# Side chains at the interface of a minibinder and a sorting domain protein

The target was the secretion system C-terminal sorting domain-containing protein from an Ignavibacteriota bacterium.

Target sequence: MGKTMEEILPTEFQLKQNYPNPFKERTTIKFCVRDKARIGVEVFDSGRNKVETLVKEIKEAGTYKVEFNAKELANGIYFYRLQAGDFIETKKMVLLR

Starting binder sequence: MSYEEAFERFAELVSKYASKEEDAKKFIVEILVNGAENEYGNIDFDIFLSKVKEYLSPDISYEDLRDILEGAQIILRHENEYNQ

Computed backbone of the complex, before any changes:
Amino acid sequence: MGKTMEEILPTEFQLKQNYPNPFKERTTIKFCVRDKARIGVEVFDSGRNKVETLVKEIKEAGTYKVEFNAKELANGIYFYRLQAGDFIETKKMVLLR
Amino acid sequence: MSYEEAFERFAELVSKYASKEEDAKKFIVEILVNGAENEYGNIDFDIFLSKVKEYLSPDISYEDLRDILEGAQIILRHENEYNQ
Repeated sequence: MGKTMEEILPTEFQLKQNYPNPFKERTTIKFCVRDKARIGVEVFDSGRNKVETLVKEIKEAGTYKVEFNAKELANGIYFYRLQAGDFIETKKMVLLR
Repeated sequence: MSYEEAFERFAELVSKYASKEEDAKKFIVEILVNGAENEYGNIDFDIFLSKVKEYLSPDISYEDLRDILEGAQIILRHENEYNQ
């Protein structure tokens, strides 16, 4: 479980800005699930090619974190996208070693 | 110049004129992630200069300032080409 009993359930689907940003190797992406849905979280490079799928499963309402590891990717701008049914939100992150 | 080369040069010049690593990081995020674009998708020059003033040395040369702006534009233009 990615939440505590004290956690207030999210009132909306939300994709949060990654931290750290810029990142050298690893960064954390947080997102909010308003109600049970099939969740996709994907990372794309600056040319919009898919780099990795971080989440592809049904999740209950809650706040979640996933780690992205840059591995051997080049410095630059990357995009990460949350999809939850009809909800889609994309944000940018900067890889800089 | 390739996208990768533009990004590396941009980051190098920003780091040269930031007094500490945190200021370089904040500048990079403000320009590349949080940057304000005008209605044509170009960097707003007034906003760019305000971030330079906030995070970078006032002693920055005109040539290096121009190169930082041009680098940022190359990087962001690359995104727009693929984003339609």

All structures and changes in binding described here came from computation, not from measurement.

## The aromatic residues of helix 1

With Y3W+V29T, the binder was predicted to rank far below the incumbent, the best design so far, which was then the starting sequence. Binder Tyr3 had rested against target Ser46 and Gly76 and hydrogen-bonded to the backbone of Ile77, while Val29 in helix 2 had touched target Asn21 and Pro22. The mutant could not be placed reliably on the target, and neither substitution could be blamed separately.

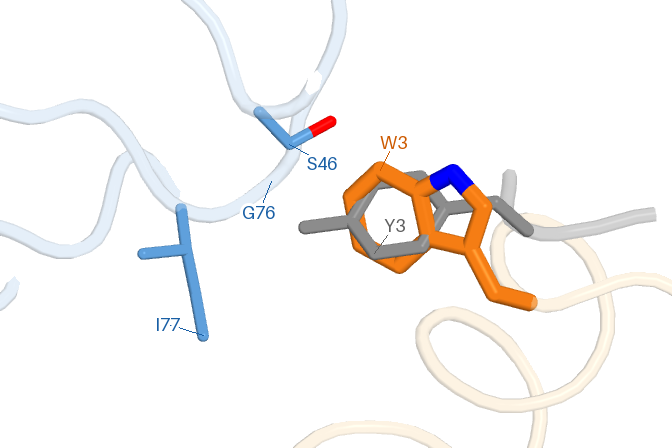
Y3W near target Ser46, Gly76 and Ile77, with the old side chain in gray, the new one in orange and target residues in blue. Here and below, any dashes link polar atoms that lie close in one sampled model; only those that persist from model to model count as bonds in the text.

For F7W, the predicted result was a large loss of binding relative to the incumbent. Binder Phe7 had lain against target Asn75, Gly76 and Val94, but tryptophan yielded no dependable complex. Glycine lets a ring approach the backbone closely, and the larger indole may not have fitted there.

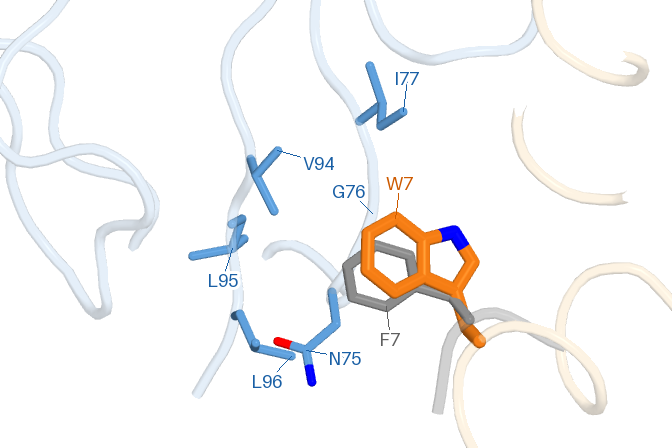
F7W beside target Asn75, Gly76, Val94 and Leu96.

When F7L+H78L was modeled, the complex was strongly destabilized. Leucine removed both the ring at binder position 7 and the ability of His78, in helix 4, to hydrogen-bond to target Ser46. The binding geometry became uncertain, and either change could have been responsible.

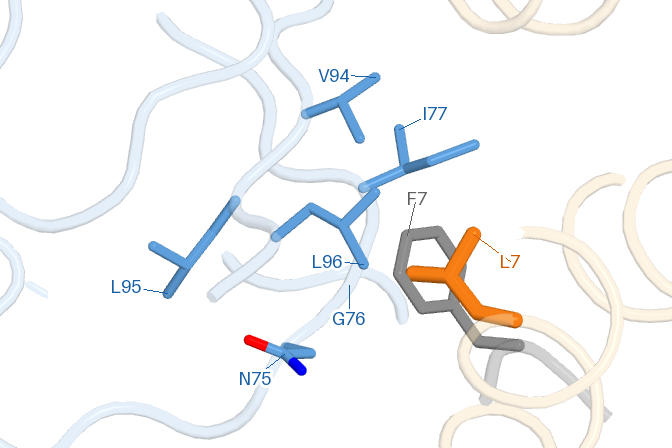
F7L beside target Asn75, Gly76, Val94 and Leu96.

## The contact faces of helices 4 and 2

Compared with the incumbent, E79W was predicted to be worse. Binder Glu79, in helix 4, had contacted target Ile77 and Phe79 and formed a salt bridge with Lys92. Tryptophan touched Ile77 and Lys92 but gave up both the salt bridge and Phe79. Its bulky ring perhaps suited this partly hydrophobic patch poorly.

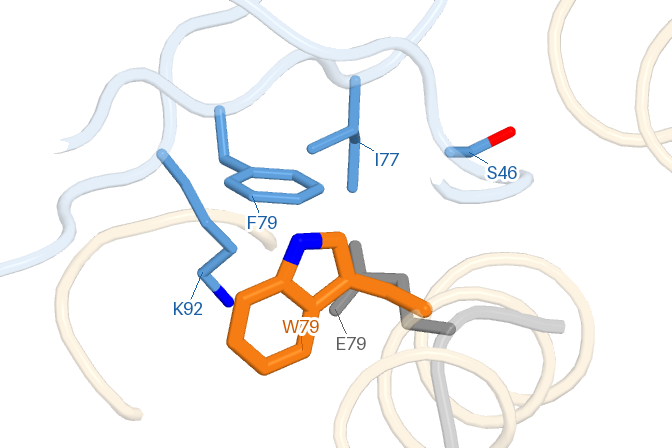
E79W among target Ser46, Ile77, Phe79 and Lys92.

Relative to the incumbent, K25V was predicted to bind far worse. Binder Lys25, in helix 2, had leaned on target Pro22, and with valine no trustworthy arrangement emerged. A lysine offers a long hydrocarbon stem and favors a helix more than valine does, so either property may have mattered.

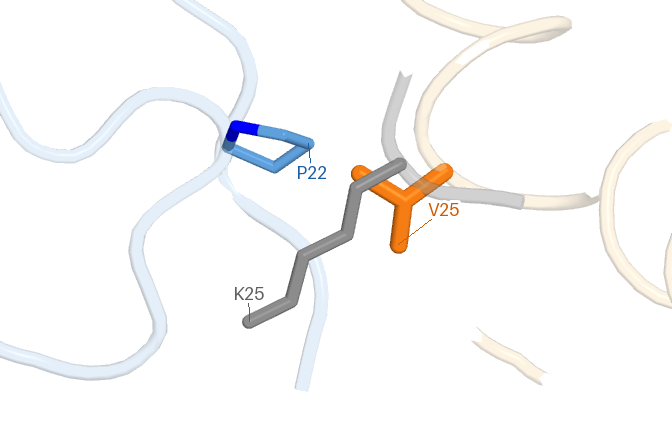
K25V next to target Pro22.

With E79R, the binder was expected to fall far below the incumbent. Arginine kept contact with target Phe79 but left Ile77 and Lys92, placing its positive charge close to that of target Arg48. Binder Ala11 also lost target Leu96, and His78 lost its hydrogen bond to Ser46. Charge repulsion plausibly disturbed the wider interface.

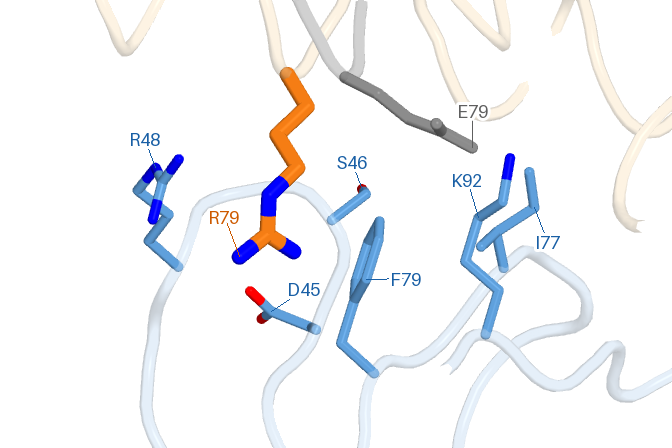
E79R among target Arg48, Ile77, Phe79 and Lys92.

The I28V+E79Y mutant showed a large predicted loss against the incumbent. Binder Ile28, in helix 2, had only grazed target Pro22, Val94 and Leu96, and the shorter valine no longer reached Pro22. Tyr79 touched target Ser46, Ile77, Phe79 and Lys92, without a salt bridge. Binder Asn83 gained a hydrogen bond to the Ser46 backbone, while Ala11 parted from Leu96. Broader contact at one position thus did not ensure a better design, although the two substitutions could not be judged separately.

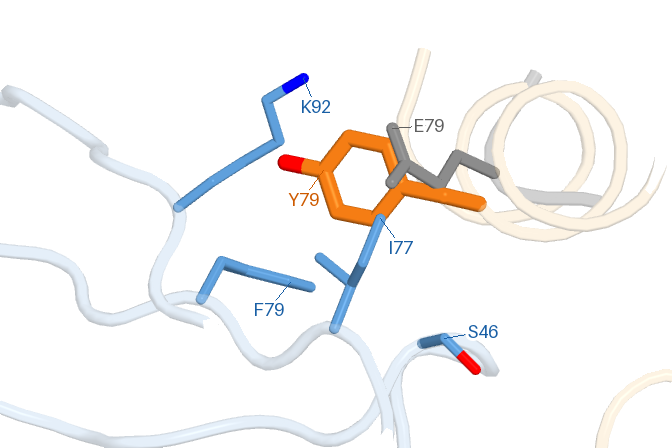
E79Y among target Ser46, Ile77, Phe79 and Lys92.

When V33W was modeled, the complex was greatly destabilized. Binder Val33, in helix 2, had sat against target Lys92, and the mutant had no well-defined placement. The site probably lacked room for an indole.

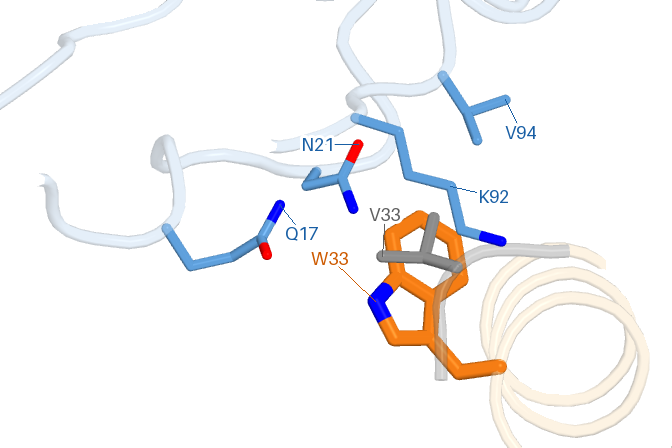
V33W near target Gln17, Asn21, Lys92 and Val94.

## Around target Ile77 and Pro22

Set against the incumbent, S15I+I75V was predicted to be better. Binder position 15, in helix 1, made no lasting target contact as serine or isoleucine. In helix 4, Val75 touched target Ile77 just as Ile75 had, while Glu79 lost its contact with that residue. These contacts did not explain the gain, and neither substitution could be credited alone. Both were carried forward in the new incumbent.

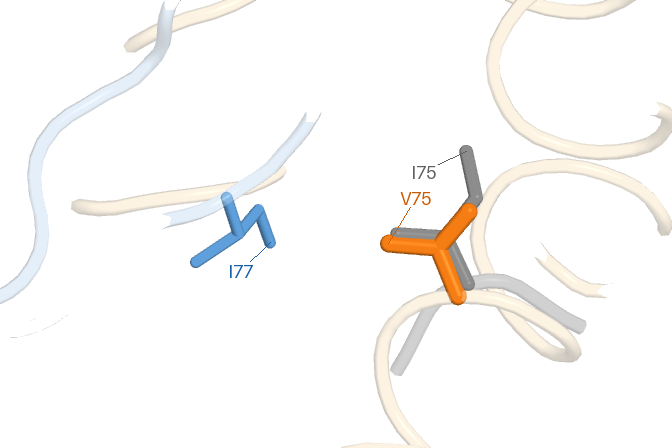
I75V against target Ile77.

Relative to this new incumbent, V29H was predicted to bind worse. Binder Val29 had covered target Asn21 and Pro22. Histidine touched Gln17 and Asn21 and hydrogen-bonded to the latter, but left Pro22, and binder Asn83 lost its hydrogen bond to target Arg48. The new polar contact apparently did not repay these losses.

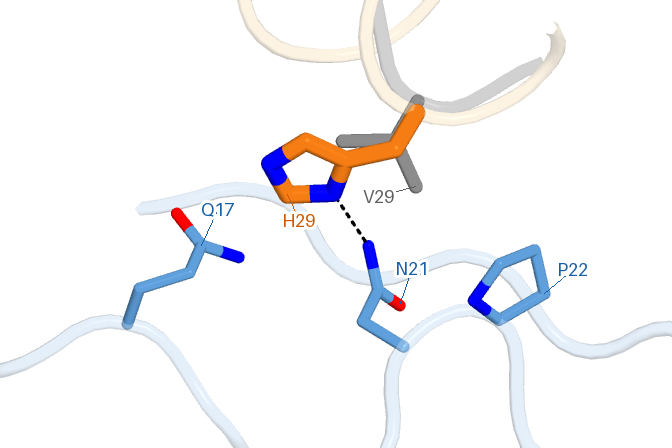
V29H beside target Gln17, Asn21 and Pro22.

With L32W, the binder was expected to rank far below the incumbent. Binder Leu32, in helix 2, had pressed against target Ile77 and made a backbone hydrogen bond to Lys92. Tryptophan kept both and also reached Val94. The contacts therefore did not account for the loss, though crowding by the ring was one possibility.

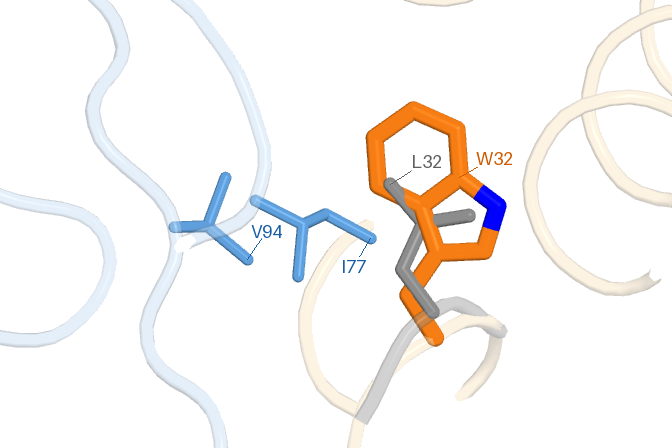
L32W against target Ile77 and Val94.

For K25V+E37M, the computed result was a large drop in binding from the incumbent. Binder Val25 still touched target Pro22, and loop position 37 had no persistent target contact before or after. However, binder Val29 lost Asn21 and Pro22, and Leu32 lost Ile77, suggesting that helix 2 had loosened. Since K25V alone had fared badly in the starting design, it was the likelier cause.

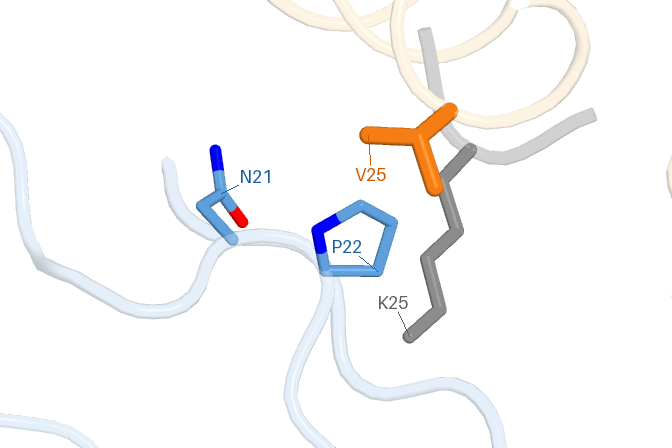
K25V near target Asn21 and Pro22.

## The surface around target Ser46 and the body of the binder

When Y3F was modeled, the complex became much less stable. Binder Phe3 still touched target Ser46, but lacked the hydroxyl with which tyrosine could hydrogen-bond to the Ile77 backbone. Binder Asn83 also lost its hydrogen bond to target Arg48. Because only the hydroxyl had been removed, that group appeared to be an important anchor.

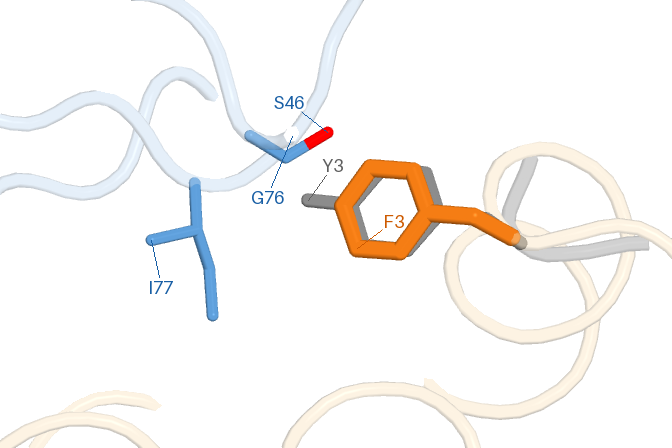
Y3F near target Ser46, Gly76 and Ile77.

The comparison of V52S with the incumbent predicted roughly equivalent binding. Binder position 52, in helix 3, had no sustained target contact with either side chain, which probably explained the tolerance. The substitution was not kept.

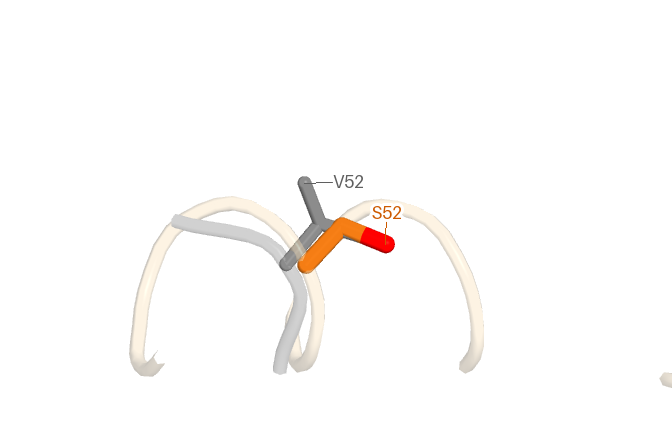
V52S, with no target residue close enough to be drawn.

Relative to the incumbent, Y82D was expected to bind about the same. Binder Tyr82, in helix 4, had lain against target Gly47 and Arg48, whereas aspartate made no stable contact, even with the oppositely charged Arg48. The ring's contacts thus seemed dispensable, and the incumbent stayed unchanged.

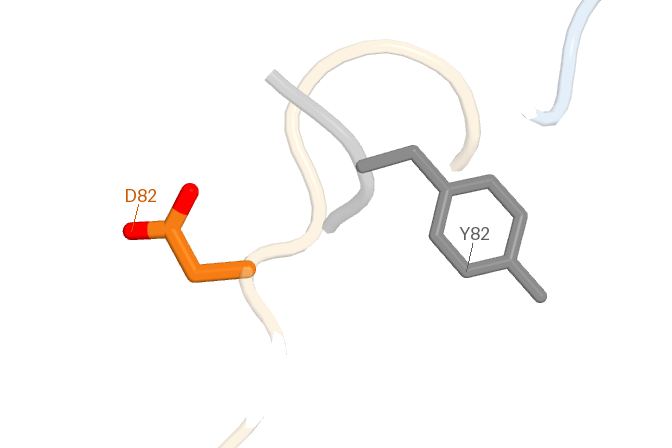
Y82D, with the old binder laid onto the new pose and no target residue close enough to be drawn.

## The patch at target Phe79

With E79V, the binder was predicted to rank above the incumbent, and the substitution was kept. In the incumbent, binder Glu79 had touched target Phe79 and Lys92 and formed a salt bridge with the lysine. Valine gave up Lys92 and settled against Ile77 and Phe79. Since tryptophan, arginine and tyrosine, the last paired with I28V, had all accompanied losses, the patch seemed to prefer a compact nonpolar side chain. An exposed salt bridge competes with water and may have been worth less than this hydrophobic fit.

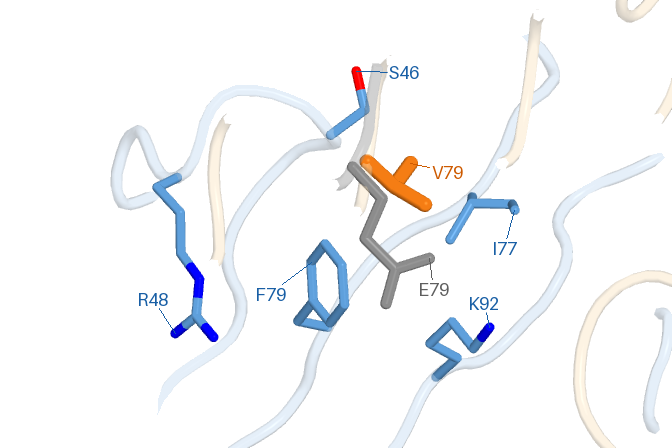
E79V among target Ile77, Phe79 and Lys92.

The best design overall carried S15I+I75V+E79V. It was predicted to bind far better than the starting design, and its interface was modeled with confidence.

Final binder sequence: MSYEEAFERFAELVIKYASKEEDAKKFIVEILVNGAENEYGNIDFDIFLSKVKEYLSPDISYEDLRDILEGAQIVLRHVNEYNQ

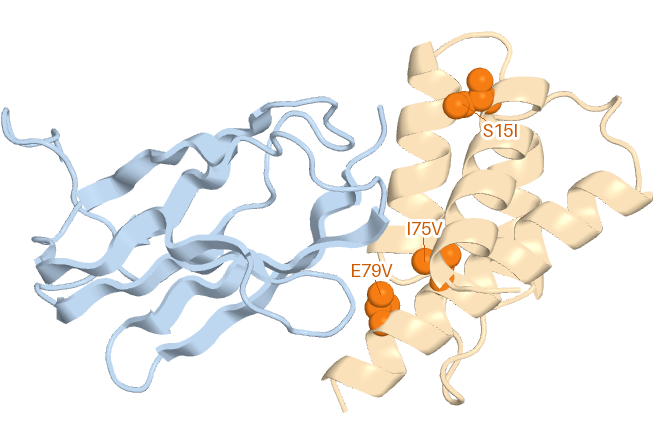
The whole final complex, with the target in pale blue, the binder in pale orange and the side chains that differ from the start as orange spheres.

## What the target wanted from a binder

The predictions favored closely fitted hydrophobic contacts on the target's strands. Binder Leu32, Val75 and Val79 gathered around target Ile77, with Val79 also meeting Phe79. Helix 1 was best served by tyrosine at position 3, for its hydrogen bond to the Ile77 backbone, and phenylalanine at position 7, against Asn75, Gly76, Val94 and Leu96. In helix 2, the models favored keeping Lys25 and Val29 on target Pro22, and Val33 on Lys92.

Polar links joined binder Glu8 to target Asn75, Glu21 to Lys24, His78 to Ser46 and Asn83 to Arg48, though none was tested in isolation. Binder positions 52 and 82 tolerated the substitutions tried, and the salt bridge to Lys92 was expendable.

The predictions argued against tryptophan at binder positions 7, 32, 33 and 79, a positive charge at position 79 near target Arg48, valine at position 25, histidine at position 29, and removal of the Tyr3 hydroxyl. Overall, they favored preserving the anchors in helices 1 and 2 and presenting compact nonpolar side chains to target Ile77 and Phe79.